# Editing a minibinder against a Sel1 repeat protein

The starting design is a 77-residue minibinder whose three helices lie against a largely helical surface of a Sel1 repeat family protein from Brevibacillus fluminis. Every structure and outcome here is computed, and nothing has been measured in the laboratory.

Target sequence: MYREGWGVKRDYAKAIELFEQSGDDHALSNLGYMYQTGQGVKQDSEKAYFYYIQAAEKGDNNAQYNIAMVFLSGQGMERNLDLAEHYLKAATAQGNEEAAVILTELRKYTCQPSYLSMLRVRAQITPAQRVLLQAFRDL

Starting binder: MSKEERREALKRFKQYMLLEEMLMQVVILREEMKGYSEEAIIEGAKQIILDLIAEHNENNPIKITVKEQREFFESQL

This is the structural model for those sequences.
Amino acid sequence: MYREGWGVKRDYAKAIELFEQSGDDHALSNLGYMYQTGQGVKQDSEKAYFYYIQAAEKGDNNAQYNIAMVFLSGQGMERNLDLAEHYLKAATAQGNEEAAVILTELRKYTCQPSYLSMLRVRAQITPAQRVLLQAFRDL
Amino acid sequence: MSKEERREALKRFKQYMLLEEMLMQVVILREEMKGYSEEAIIEGAKQIILDLIAEHNENNPIKITVKEQREFFESQL
Repeated sequence: MYREGWGVKRDYAKAIELFEQSGDDHALSNLGYMYQTGQGVKQDSEKAYFYYIQAAEKGDNNAQYNIAMVFLSGQGMERNLDLAEHYLKAATAQGNEEAAVILTELRKYTCQPSYLSMLRVRAQITPAQRVLLQAFRDL
Repeated sequence: MSKEERREALKRFKQYMLLEEMLMQVVILREEMKGYSEEAIIEGAKQIILDLIAEHNENNPIKITVKEQREFFESQL
């Protein structure tokens, strides 16, 4: 039985310790990415979120944009459009043009009648979901 | 986040937008088709899916296939 690869195994445990001791915004962003992807640690979206927010609060433009995208997509965290907007505004204020485009898209979406109506029709959503699911499956 | 990861997150956001529009149109469809068979309502919902995806793809550089949107919807259940 062959083991996969000759193990030049990076010492991720030591790297994590050093990043945490550093506490600068880039180190915190690196920790966020490691936990988000499971690189050298067990994947843990909540820990990734914890470190990204700390970096974003220290003013890291990339962390602000990244955590905004996490809140916008709901990948690994509960979706939160208010927090997504908060961090998109911060990244935009620092000149992030991609964040500015997405902020515009988000504001248009949250003002749409369909979005606002969905907040009011919760009782009708489950039957509609069943119909939509079957329609997708028939296609 | 890499450029590819950011694009994927943005695609997921657009899939949320699309799904909510689909659901709203199916809510309206069910009300308009009260008294019709479940099969007739499902056929109308199939057309809603196709029309909304086509409209999205016409107006967006980030394309979404029917298969991708189905898988996204199922992941939200």

The binder's first helix runs from target Asn62 and Met69, past Ser73 and Tyr109, to Leu132. Its second and third helices gather around target Ala135, Phe136 and Leu139. Each round edits the running best, initially this design, and is compared with it. Residues belong to the binder unless marked as the target's.

## Round 1: Tyr16His + Leu77Phe

What happens with a smaller ring in helix 1 and a new one at the tail? The pair is predicted to be harmless, with no gain, so the starting design stays. His16 hydrogen-bonds to the backbone of target Ser73, where tyrosine only packed. Phe77 gives up leucine's contact with target Leu133, and the two effects may cancel.

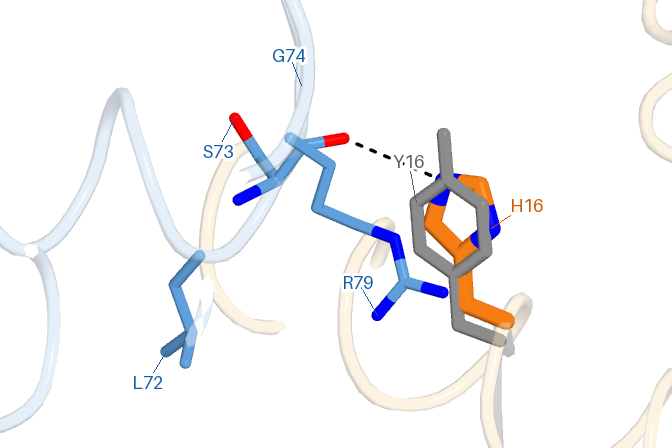
Tyr16His near target Ser73 and Arg79, with the old side chain gray, the new one orange and target residues blue. Each close-up shows one of several predicted models, with close polar atoms joined by dashes; the text follows the consensus of the predictions, so the two can differ.

## Round 2: Arg6Met + Met17Lys

Does moving a positive charge along helix 1 matter? Predicted binding is about the same, and neither edit is kept. Met6 trades arginine's hydrogen bond to target Asn62 for packing on target Met69. Lys17 still rests on target Tyr109 and adds a salt bridge to target Glu105, without an overall benefit.

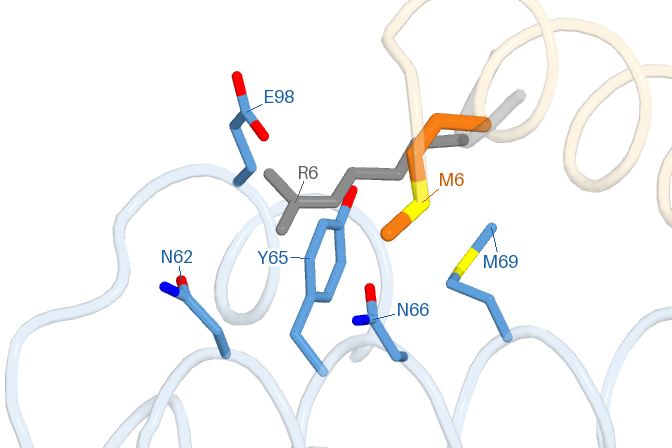
Arg6Met beside target Asn62, Tyr65 and Met69.

## Round 3: Ala9Asn + Glu20Asp + Arg30Gln

How do three polar replacements in helix 1 fare? They are predicted to improve binding and become the running best. Asn9 keeps alanine's contact with target Met69 and adds a hydrogen bond to target Ser73. The shorter Asp20 loses the salt bridge to target Arg79, but keeps the bond to target Tyr109 and packs against it and target Met118. Gln30 exchanges packing on target Pro127 for a bond to the backbone of target Ala128. Any of these could contribute.

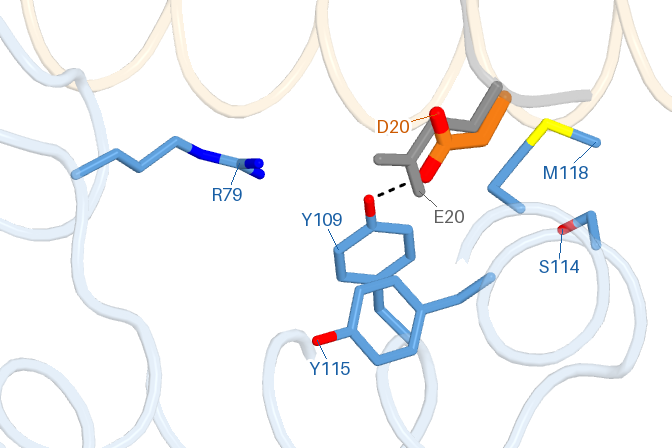
Glu20Asp among target Arg79, Tyr109 and Met118.

## Round 4: Lys14Leu + Tyr16His + Arg70Gly

What if histidine returns while two positive side chains go? This is expected to be a weaker binder and is set aside. His16 again bonds to target Ser73, but Asn9 and Arg12 stop doing so. Leu14 cannot replace lysine's salt bridge to target Glu105, and Gly70 leaves target Phe136 nearly untouched. Glycine may also loosen helix 3.

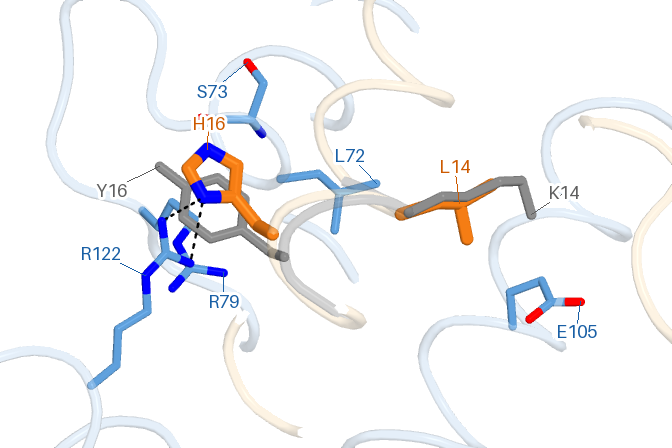
Tyr16His and Lys14Leu with target Ser73, Arg79 and Glu105.

## Round 5: Leu19Tyr + Leu23Phe + Ile42Ser

How do two rings in helix 1 and a serine in helix 2 work together? They are predicted to be very harmful and are dropped. Tyr19, replacing a leucine with little contact, reaches target Met118 and Gln129. However, Phe23 loses target Leu132, Met24 loses target Met118, and Ser42 only grazes target Gln134 and Ala135, where isoleucine packed. Disrupted nonpolar packing is a plausible cause.

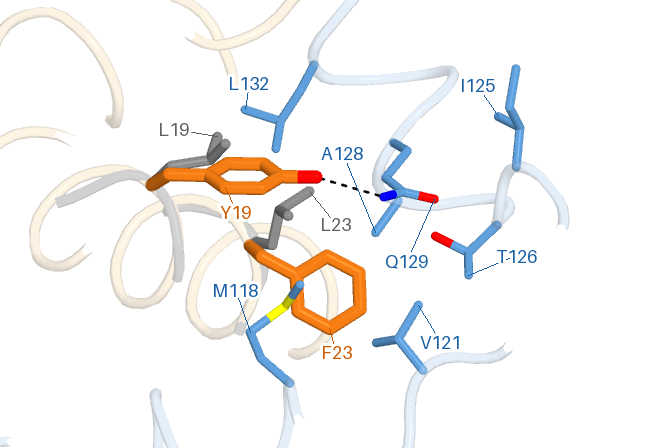
Leu23Phe and Leu19Tyr near target Met118, Gln129 and Leu132.

## Round 6: Arg12Gln + Lys14Asn + Gln69Tyr

What follows from two neutral amides in helix 1 and a tyrosine in helix 3? The set is expected to hurt badly, so the running best stands. Arg12's contacts with target Ser73 and Gln75 vanish, as does Lys14's salt bridge to target Glu105. The shorter amides find no lasting partners, while Tyr69 simply takes over glutamine's contact with target Phe136.

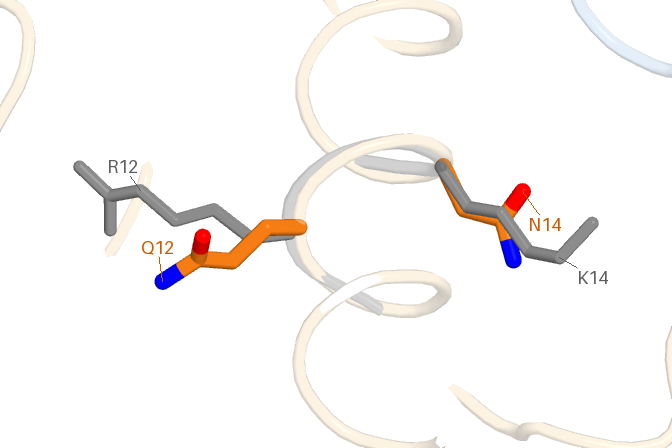
Arg12Gln and Lys14Asn, with the old binder laid onto the new pose and no target residue near enough to draw.

## Round 7: Arg12Tyr + Phe13Leu

Can an aromatic ring move back one position? The edits are predicted to impair binding and are not kept. Tyr12 touches target Ser73 but lacks arginine's backbone bond there and its contact with target Gln75. Leu13 retains target Leu106 and Tyr109 but loses target Leu72, suggesting that it spans this nonpolar patch less well than phenylalanine.

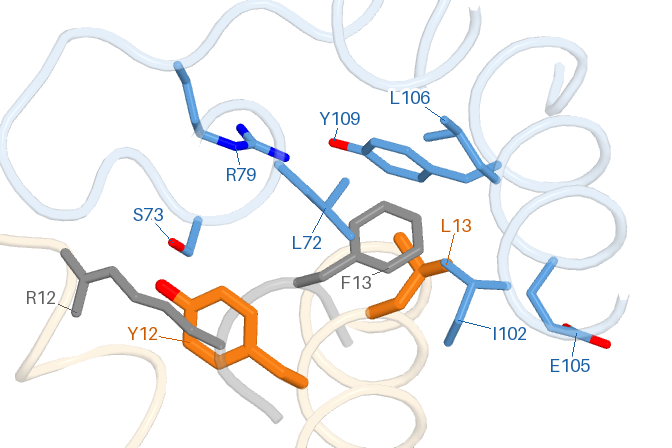
Phe13Leu and Arg12Tyr near target Leu72, Ser73 and Leu106.

## Round 8: Tyr16Gln + Leu23Trp + Val66Leu

What comes of removing one ring and enlarging two nonpolar side chains? The result is expected to be a much weaker binder and is discarded. Its placement is too uncertain to read new contacts. Tryptophan may crowd Leu23's site among target Met118, Ala128 and Leu132, but the edits at 16, by target Arg79, and 66, by target Phe136, could also matter.

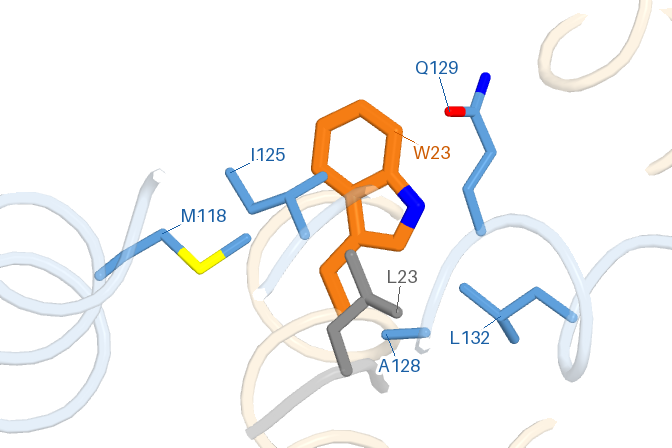
Leu23Trp with target Met118, Ala128, Gln129 and Leu132.

## Round 9: Tyr16Glu + Met17Lys

How do neighboring opposite charges fare in helix 1? They are predicted to impair binding severely and are left behind. Glu16 adds a salt bridge to target Arg79, and Lys17 packs on target Tyr109 as methionine did. Arg12 loses its bond to target Ser73 and Asp20 its packing on target Tyr109, but these contacts hardly explain so large a drop.

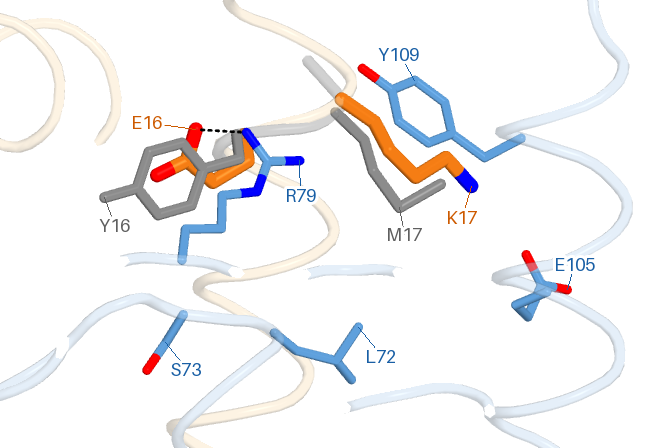
Tyr16Glu and Met17Lys near target Arg79, Glu105 and Tyr109.

## Round 10: Tyr16His + Met24Leu + Arg70Phe

What does histidine do alongside two nonpolar replacements? This combination is predicted to be helpful and becomes the running best. His16 bonds to both target Ser73 and target Arg122, which also gains a salt bridge from Asp20 and packing from Leu19. Leu24 holds target Met118, with fewer neighbors than methionine had. Phe70 extends arginine's contact with target Phe136 to target Leu133 and Arg137, suiting this largely nonpolar face. Given rounds 1 and 4, histidine's value seems to depend on its companions.

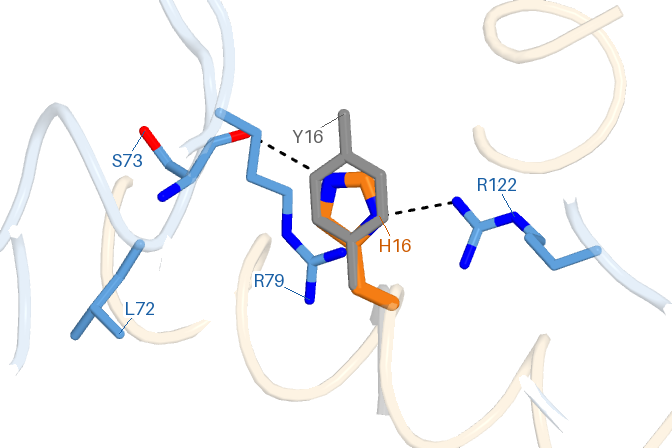
Tyr16His among target Ser73, Arg79 and Arg122.

## Round 11: Asn9Lys + Lys14Tyr

What if helix 1 gains one lysine and loses another? The new design is expected to be a stronger binder, and both edits carry forward. Lys9 gives up asparagine's bond to target Ser73 but reaches target Val70 and bonds to the backbone of target Gln75. Tyr14 replaces the salt bridge to target Glu105 with a hydrogen bond and packing. Both may benefit from combining a nonpolar body with a polar tip.

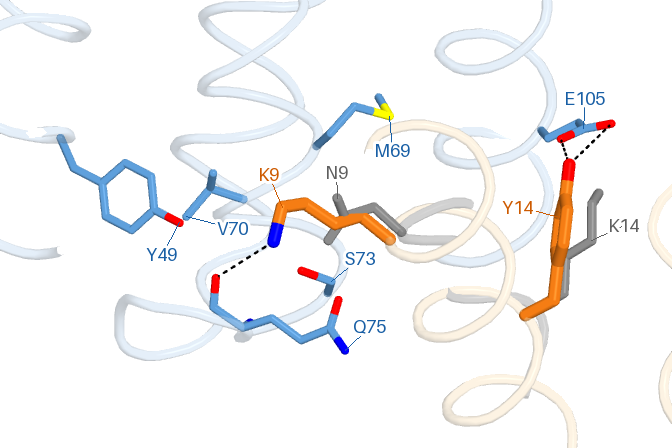
Asn9Lys and Lys14Tyr with target Val70, Gln75 and Glu105.

## Round 12: Leu24Met + Gln30Ile

How does restoring methionine combine with a nonpolar residue at 30? The pair is expected to hurt greatly and is dropped. Met24 shifts from target Ser117 and Met118 to target Ser114. Ile30 adds packing on target Val131 but cannot make glutamine's bond to target Ala128. His16 also loses its bonds to target Ser73 and Arg122, hinting that the helix has shifted.

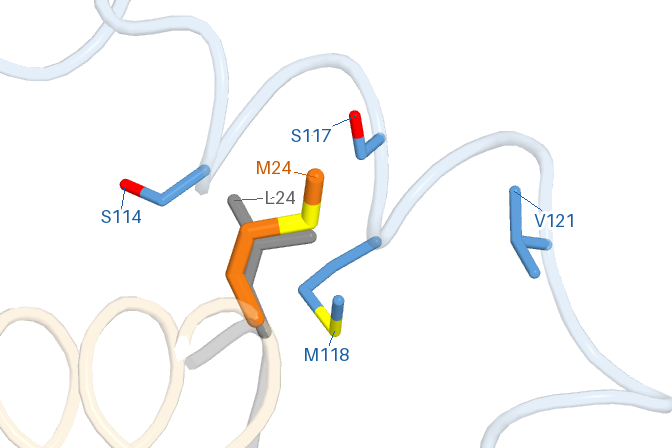
Leu24Met beside target Ser114, Ser117 and Met118.

## Round 13: Lys9Asp + Lys46Glu + Ile49Met

What do two charge reversals and a methionine in helix 2 bring? They are predicted to be very harmful, leaving the running best unchanged. Asp9 bonds to target Ser73 but loses target Val70 and Gln75. Glu46 puts a negative charge beside target Asp138, where lysine packed, probably causing repulsion. Met49 loses isoleucine's contacts with target Leu132 and Ala135.

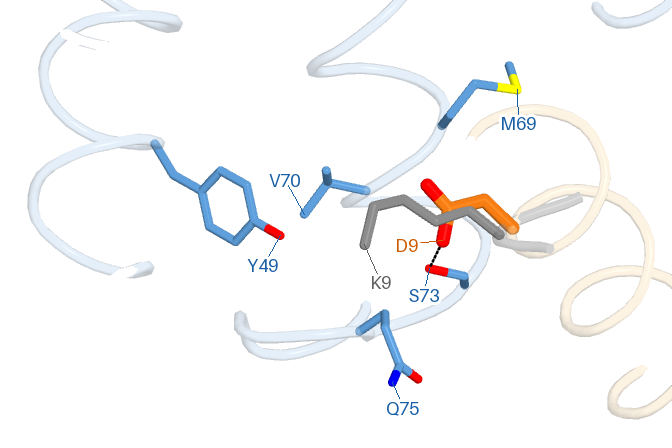
Lys9Asp near target Met69, Val70, Ser73 and Gln75.

## Round 14: Arg12Asn + Phe13Tyr + Leu50Trp

What happens with an amide, an added hydroxyl and a bulky ring? This is expected to be a far weaker binder and is not retained. Asn12 and Tyr13 keep their predecessors' partners, but Trp50 loses leucine's contact with target Leu139. His16 and Leu19 also part from target Arg122. The contacts do not single out a cause.

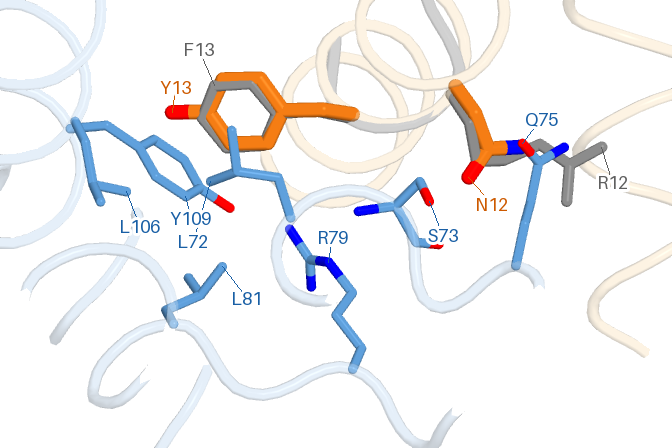
Phe13Tyr and Arg12Asn near target Leu72, Ser73, Gln75 and Leu106.

## Round 15: Leu19His + Leu23Tyr + Gln69Leu

How do polar rings in helix 1 fare with a leucine in helix 3? The edits are predicted to impair binding sharply and are dropped. Both replaced leucines packed on target Arg122, and neither ring does, though Tyr23 bonds to target Thr126. His16 and Asp20 lose that arginine too, so the leucines may help position it. Leu69 keeps glutamine's contact with target Phe136.

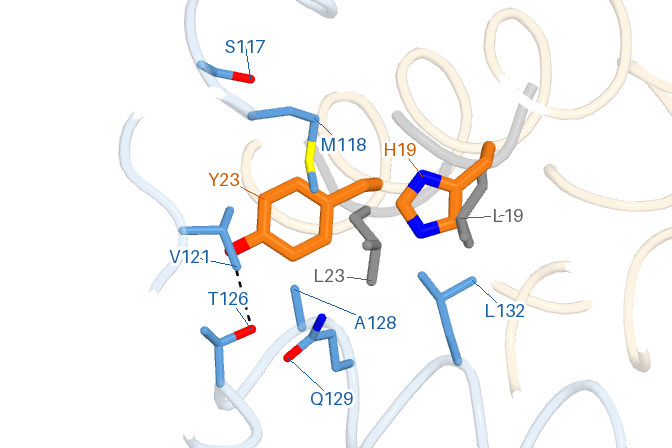
Leu23Tyr and Leu19His near target Thr126, Gln129 and Leu132.

## Round 16: Lys9Ala + Phe13Leu + His16Glu

What do two smaller side chains and an acid do in helix 1? They are expected to hurt considerably, and the running best remains. Ala9 loses lysine's reach, only brushing target Met69, and Leu13 again misses target Leu72. Glu16 trades histidine's bonds to target Ser73 and Arg122 for a salt bridge to target Arg79. As in round 9, that bridge accompanies a large predicted loss.

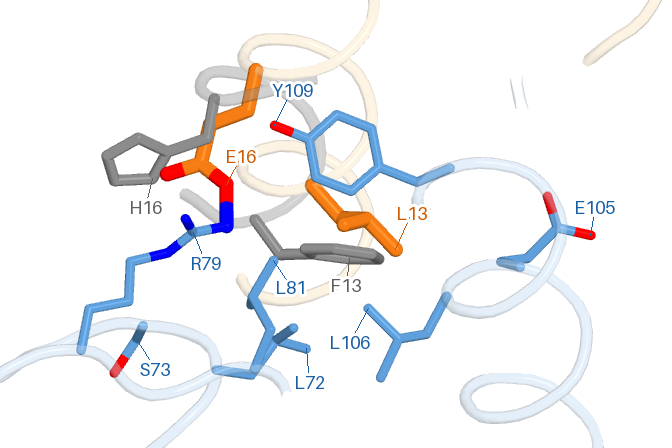
Phe13Leu and His16Glu with target Leu72, Ser73, Arg79 and Leu106.

## The overall best

The design from round 11 is the best overall. It is predicted to bind far better than the start, with a confidently modelled interface, and carries Ala9Lys + Lys14Tyr + Tyr16His + Glu20Asp + Met24Leu + Arg30Gln + Arg70Phe.

Final binder: MSKEERREKLKRFYQHMLLDEMLLQVVILQEEMKGYSEEAIIEGAKQIILDLIAEHNENNPIKITVKEQFEFFESQL

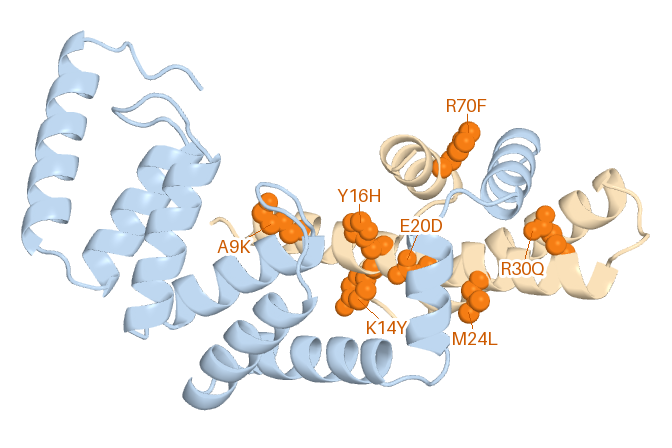
The whole final complex, with the target pale blue, the binder pale orange and side chains that differ from the start as orange spheres.

## What this target wants

Because every round combines edits, preferences at single positions are inferences. Along helix 1, the predictions favor long side chains with polar tips at 9, 12 and 14, facing target Ser73, Gln75 and Glu105, and phenylalanine at 13 across target Leu72 and Leu106. They favor His16 and Asp20 bonding to target Arg122, leucines at 19, 23 and 24 packing around it and target Met118, and Gln30 bonding to the backbone of target Ala128.

In helices 2 and 3, they favor nonpolar cover from Ile42, Ile49, Leu50, Val66, Phe70 and Phe73 over the target stretch from Leu132 to Leu139, with lysine at 46 beside target Asp138.

The predictions disfavor combinations that put rings at 19 or 23, glutamate at 16 or 46, or tryptophan at 50, or that replace Arg12 or Phe13. Here, a new salt bridge is a poor guide to predicted binding unless the surrounding packing and hydrogen bonds survive.